Target, a UPF0147 family protein from the DPANN group (possibly a single domain): MPEAIQDVVELLAQIETDFSVPKNIRIRVRNAIDVLEDDSGSLLAVKADKALEELEAVSNDSNLPTYTRTQIWHIVSLLESNK

Starting binder, a nanobody numbered sequentially rather than by an antibody scheme: QVQLVESGGGSVQAGGSLRLSCAASGSTFGIDIMGWYRQAPGKQRELVAAISDSGSTVYADFVKGRFTISRDNAKNTVYLQMNSLKPEDTAVYYCKALQVLDDDTGETVVYWGQGTQVTVSS

Modelled complex:
């Protein structure tokens, strides 16, 4: 797994372990991590696009804390730049 | 109701190791994130490490690979292995746990342990 994708997974883990982030958001973040860590041989671009779908759903949630929205935008930018 | 019971604190010389434990008991259904915070005299309480029920972890920057958080979901217990301890690590260490009471409403409760003193002498 590329170092940039490892960085993305680490940033997502910060959200998943944030006591202030709602559970439904943390579940979607977990799903994105699982897709990025999948060893089944899928192309990185395919895994990244699936993770981006989960993060788009997160970004559209009206209950997303403002500071978490900023974290998600940063993660999306990294993921798009490195797929 | 959930009670958090910490153990493993104490005094060590710089470079030493300690292993903290925190067991959750009582009505532990729905325990989710567990973690460790610390507070030194005159400072704000700060996150040390946290772990989700899925095993994802986060560490504060000052940890720099010296501490490892782990959990045993069957025992509802979280651990902090602290290696290469420095005098700056001297603090009261607190266990924190999040309980999700209702998935539909998103209702949660946060619990704190009583704290355990860690003292690192030079």
């Amino acid at each position: 797994m590329p170092e940039a994708i490892q960085d993305v997974v680490e940033l997502l883990a910060q959200i998943e372990t944030d006591f202030s982030v709602p559970k439904n958001i943390r579940i979607r973040v977990r799903n994105a991590i699982d897709v990025l860590e999948d060893d089944s041989g899928s192309l990185l671009a395919v895994k990244a696009d699936k993770a981006l779908e989960e993060l788009e759903a997160v970004s559209n949630d009206s209950n997303l804390p403002t500071y978490t929205r900023t974290q998600i935008w940063h993660i999306v930018s990294l993921l798009e730049s490195n797929k | 109701q959930v009670q958090l019971v910490e153990s493993g604190g104490g005094s060590v010389q710089a470079g030493g190791s300690l292993r903290l434990s925190c067991a959750a008991s009582g009505s532990t259904f729905g325990i989710d994130i567990m973690g460790w915070y610390r507070q030194a005299p005159g400072k704000q309480r700060e996150l040390v490490a946290a772990i989700s029920d899925s095993g994802s972890t986060v560490y504060a920057d000052f940890v720099k690979g010296r501490f490892t958080i782990s959990r045993d979901n069957a025992k509802n217990t979280v651990y902090l292995q602290m290696n290469s301890l420095k005098p700056e690590d001297t603090a009261v260490y607190y266990c924190k746990a999040l309980q999700v009471l209702d998935d539909d409403t998103g209702e949660t409760v946060v619990y704190w342990g009583q704290g355990t003193q860690v003292t690192v002498s030079s």

The site was a helical surface carrying target Q14, E16, T17 and the basic K23, R26 and R30, along with loop residues D18 and F19. All structures were modelled, so every binding effect is a prediction, not a measurement.

## Round 1

G35->A added a methyl group in CDR1, where the glycine grazed target F19. The computed verdict was strongly destabilizing for binding. No reliable pose emerged, perhaps because there was no room for a side chain here.

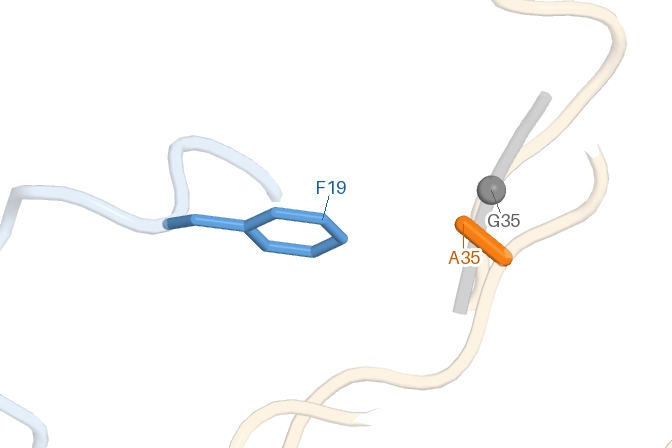
G35->A beside target F19, with the old side chain gray, the new one orange and target residues blue. These views use one predicted model apiece and draw its polar contacts as dashes; the discussion ignores those that don't recur across predictions.

## Round 2

D32->E lengthened a CDR1 aspartate that formed a salt bridge with target R26. The variant was predicted to enhance affinity and became the best design so far. E32 kept that bridge and both paired with and packed against target K23, while binder S56 gained contact with target A13. The extra methylene probably let one carboxylate reach both basic residues.

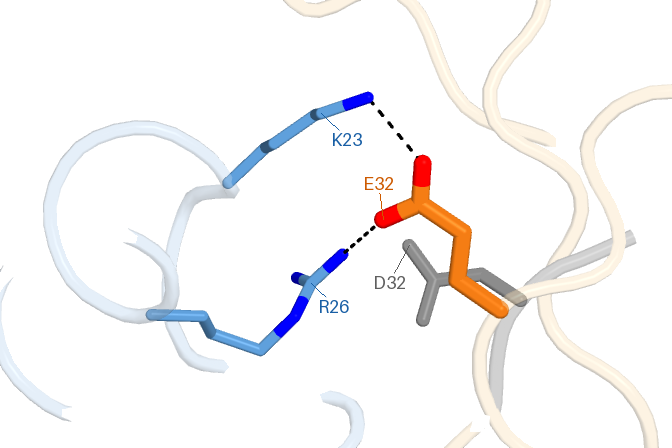
D32->E with target K23 and R26.

## Round 3

A97->E and L98->F altered CDR3, where A97 brushed target F19 and L98 rested against it. Together they badly hurt predicted binding. The complex could not be modelled with confidence; either the new charge or the added bulk could have been responsible.

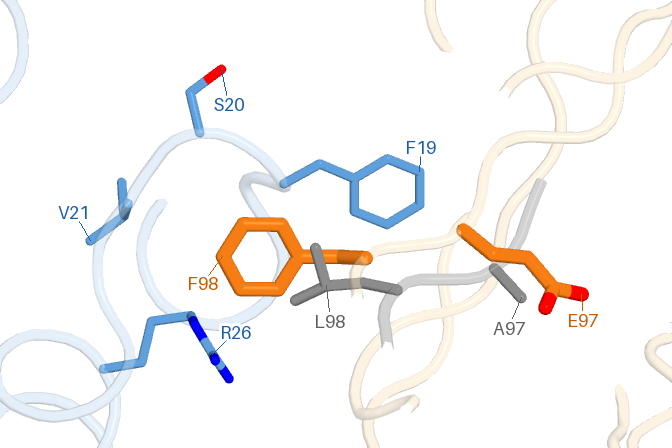
A97->E and L98->F with target F19, S20, V21 and R26.

## Round 4

S56->Q replaced a CDR2 serine that touched target A13 and hydrogen-bonded to target E16 and R30. With this edit, engagement was expected to be severely impaired. No dependable pose was found. A flexible amide may have been a poor substitute for the short hydroxyl.

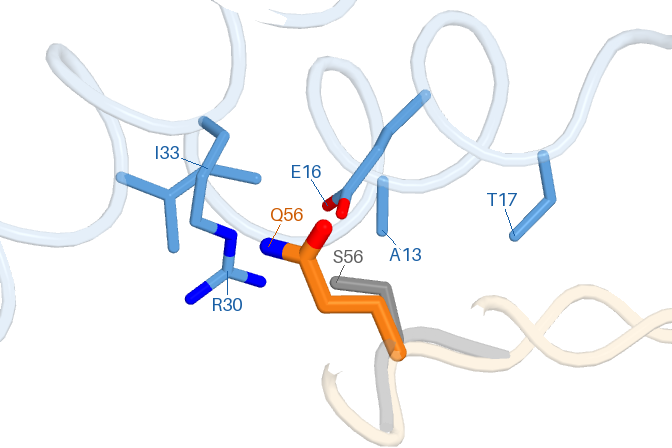
S56->Q laid onto the earlier design's pose, with target A13, E16, T17, R30 and I33.

## Round 5

S52->A and S56->H changed two CDR2 serines. Both hydrogen-bonded to target E16, and S56 also contacted target A13 and R30. The pair was computed to stabilize binding and was carried forward.

A52 lay against E16 without a hydrogen bond. H56 bonded to E16 and packed on both E16 and target I33, while binder D53 gained a salt bridge to R30. The imidazole plausibly combined polar bonding with a flat packing surface, though neither edit could be credited alone.

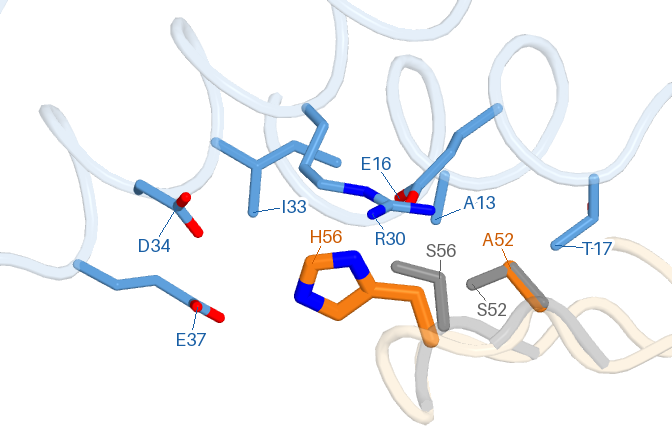
S52->A and S56->H with target E16, R30, I33 and their neighbours.

## Round 6

I33->L changed the CDR1 residue nestled against target T17, F19 and R26. It came with S54->T, at a CDR2 serine that hydrogen-bonded to target E16 and leaned on R30. The variant was predicted to lower affinity sharply. Both new residues kept the same partners, so the contacts did not explain the loss.

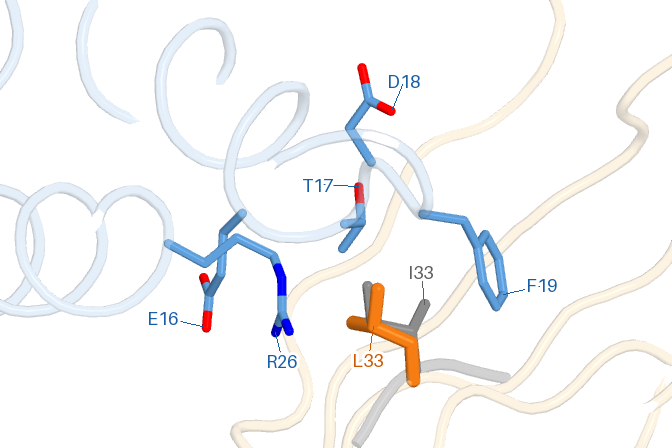
I33->L with target E16, T17, D18, F19 and R26.

## Round 7

L98->F, this time alone, replaced the leucine lying against target F19. It greatly hurt modelled binding, leaving no credible pose. The ring was thus damaging even without A97->E, suggesting that the space beside F19 suited a smaller aliphatic group.

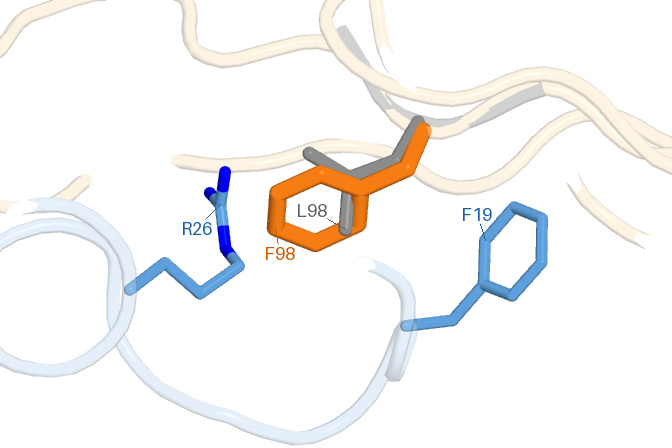
L98->F laid onto the earlier design's pose, with target F19 and R26.

## Round 8

I33->W put an indole in place of the binder isoleucine contacting target T17, F19 and R26. Engagement was expected to be heavily impaired. The binder could not be placed reliably, probably because the ring was too large for this spot.

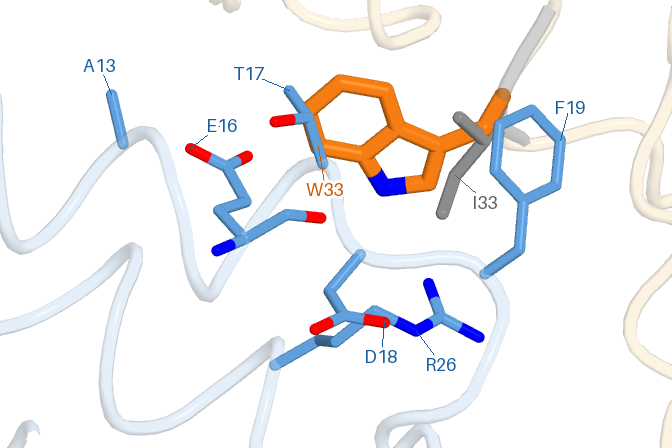
I33->W laid onto the earlier design's pose, with target T17, F19, R26 and their neighbours.

## Round 9

F29->S removed a CDR1 ring that had no consistent target contact. The computed verdict was roughly neutral for binding, and the edit was not kept. The serine made no lasting contact either, as suited a position outside the interface.

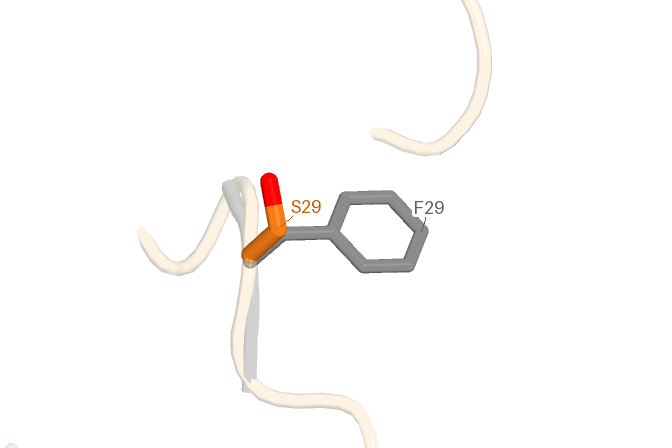
F29->S, with no target residue close enough to draw.

## Round 10

V58->S replaced a CDR2 valine that packed against target Q14 and T17. The variant was predicted to enhance affinity and became the best design so far. S58 still touched Q14 and now hydrogen-bonded to T17. A small hydroxyl probably matched these polar neighbours better than a purely nonpolar side chain.

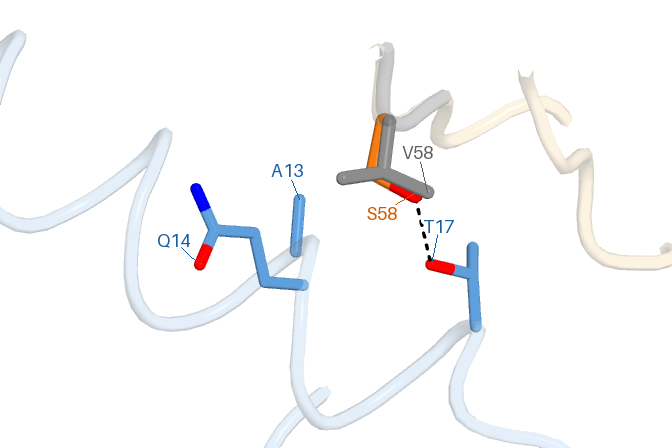
V58->S with target A13, Q14 and T17.

## Round 11

A52->N enlarged the binder alanine resting on target E16. It hurt predicted binding. N52 hydrogen-bonded to E16 and touched target T17, but binder S54 traded its E16 bond and its packing on R30 for a hydrogen bond to R30. The amide seemed to displace a useful neighbour.

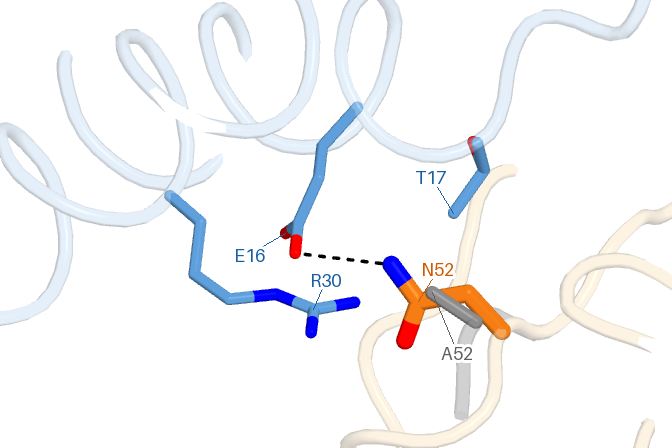
A52->N with target E16, T17 and R30.

## Round 12

S54->T, now alone, added a methyl to the serine contacting target E16 and R30. Engagement was expected to be impaired. T54 retained both contacts, but binder D53 lost its salt bridge to R30. Branching may have disturbed this closely fitted loop.

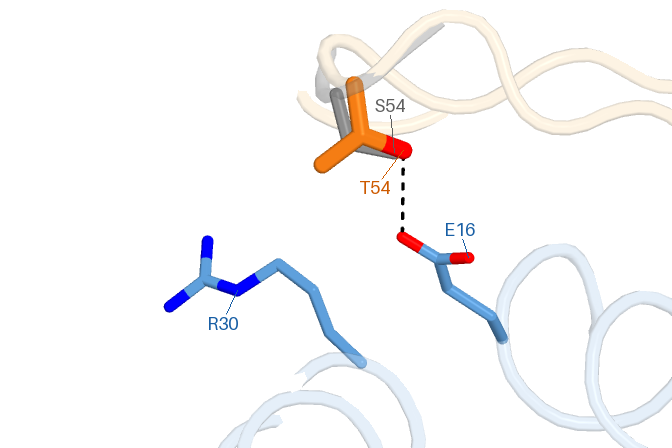
S54->T with target E16 and R30.

## Round 13

I33->F and S54->R enlarged two binder residues, the first contacting target T17, F19 and R26, the second E16 and R30. The computed verdict was strongly destabilizing, and no trustworthy pose remained. Crowding by the ring or repulsion between R54 and target R30 could each have contributed.

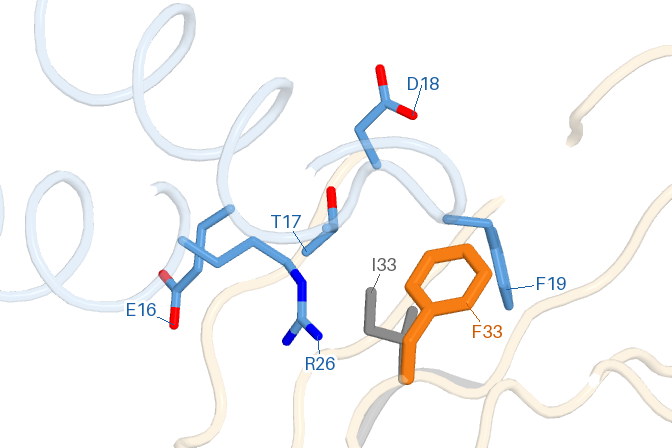
I33->F laid onto the earlier design's pose, with target E16, T17, D18, F19 and R26.

## Round 14

A52->K placed a positive charge where the alanine touched target E16. The variant was predicted to lower affinity steeply.

K52 formed a salt bridge with E16, and binder H56 and S58 gained contacts with target R30 and T17, respectively. However, the bridge from binder D53 to R30 disappeared, as did the contacts of S54 with E16 and R30. As with asparagine, a larger residue apparently reached E16 at its neighbours' expense.

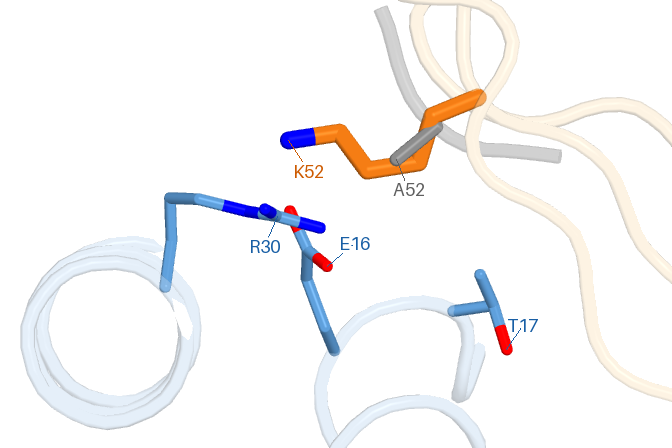
A52->K with target E16, T17 and R30.

## Round 15

I33->M and S58->Q lengthened two binder side chains. The isoleucine had packed on target T17, F19 and R26, while the serine touched Q14 and bonded to T17. Together the edits hurt modelled binding.

M33 additionally reached target D18, and Q58 added hydrogen bonds to the backbone of Q14 and T17, but binder A52 lost contact with E16. The longer side chains may have shifted CDR2, although their effects could not be separated.

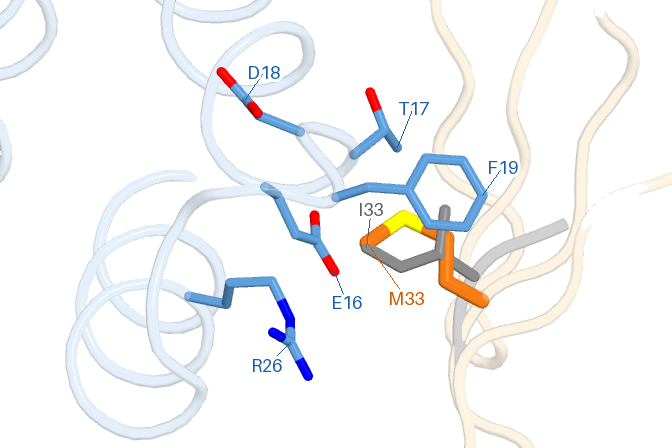
I33->M with target E16, T17, D18, F19 and R26.

## Round 16

K96->L removed the charge from a CDR3 residue lying against target F19. Engagement was expected to be about preserved, and the edit was not adopted. L96 kept the contact, and binder V110 also reached F19. The lysine had probably contributed through its hydrocarbon stem.

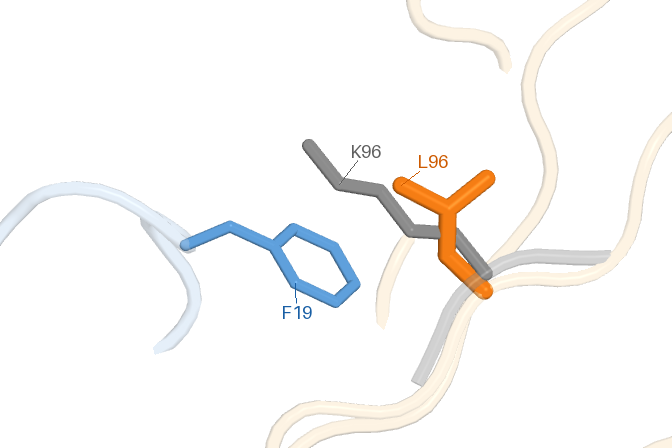
K96->L with target F19.

## Round 17

D103->F replaced the CDR3 aspartate that paired with target K23. The computed verdict was strongly destabilizing for binding. F103 found no stable partner, the pose shifted, and binder E32 stopped packing on K23. The salt bridge had likely helped to orient the binder.

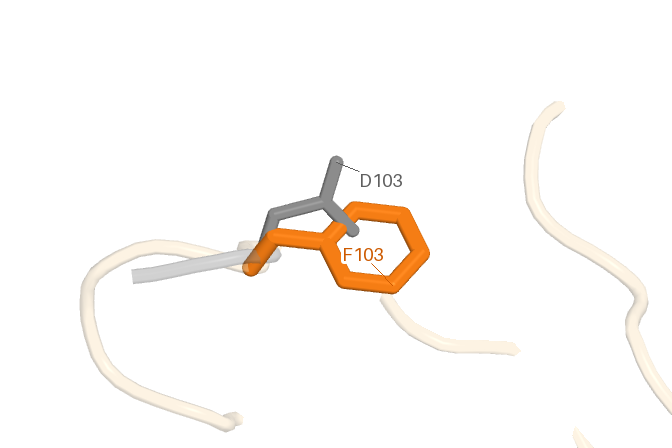
D103->F with the old binder laid onto the new pose and no target residue close enough to draw.

## What the predictions favor

The best design overall came from round 10 and carried D32->E, S52->A, S56->H and V58->S. Its interface was modelled confidently, and its predicted binding was far better than that of the start.

Final sequence: QVQLVESGGGSVQAGGSLRLSCAASGSTFGIEIMGWYRQAPGKQRELVAAIADSGHTSYADFVKGRFTISRDNAKNTVYLQMNSLKPEDTAVYYCKALQVLDDDTGETVVYWGQGTQVTVSS

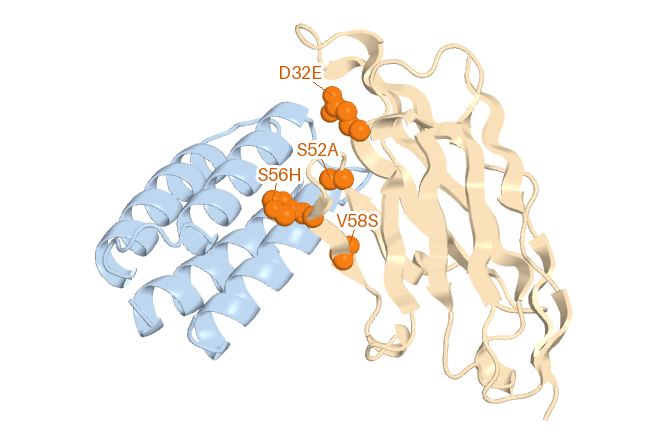
The final complex, with the target pale blue, the binder pale orange and side chains differing from the start as orange spheres.

The predictions favored acids opposite the target's basic residues: binder E32 for K23 and R26, D103 for K23, and D53 for R30. Around target F19, they favored moderately sized aliphatic surfaces from binder I33, L98 and position 96 (lysine or leucine), alongside framework Y37 and a glycine at 35. Along target Q14, E16 and T17, they favored small residues at binder 52, 54 and 58, with hydroxyls at the last two, and H56 in combination with A52.

They disfavored aromatic rings at binder 33, 98 and 103, glutamine at 56, and added bulk at 35, 52 or 54. Every variant that replaced binder I33 fared worse, though only tryptophan was tested alone. New polar contacts were not expected to help when they cost the existing ones around target E16 and R30.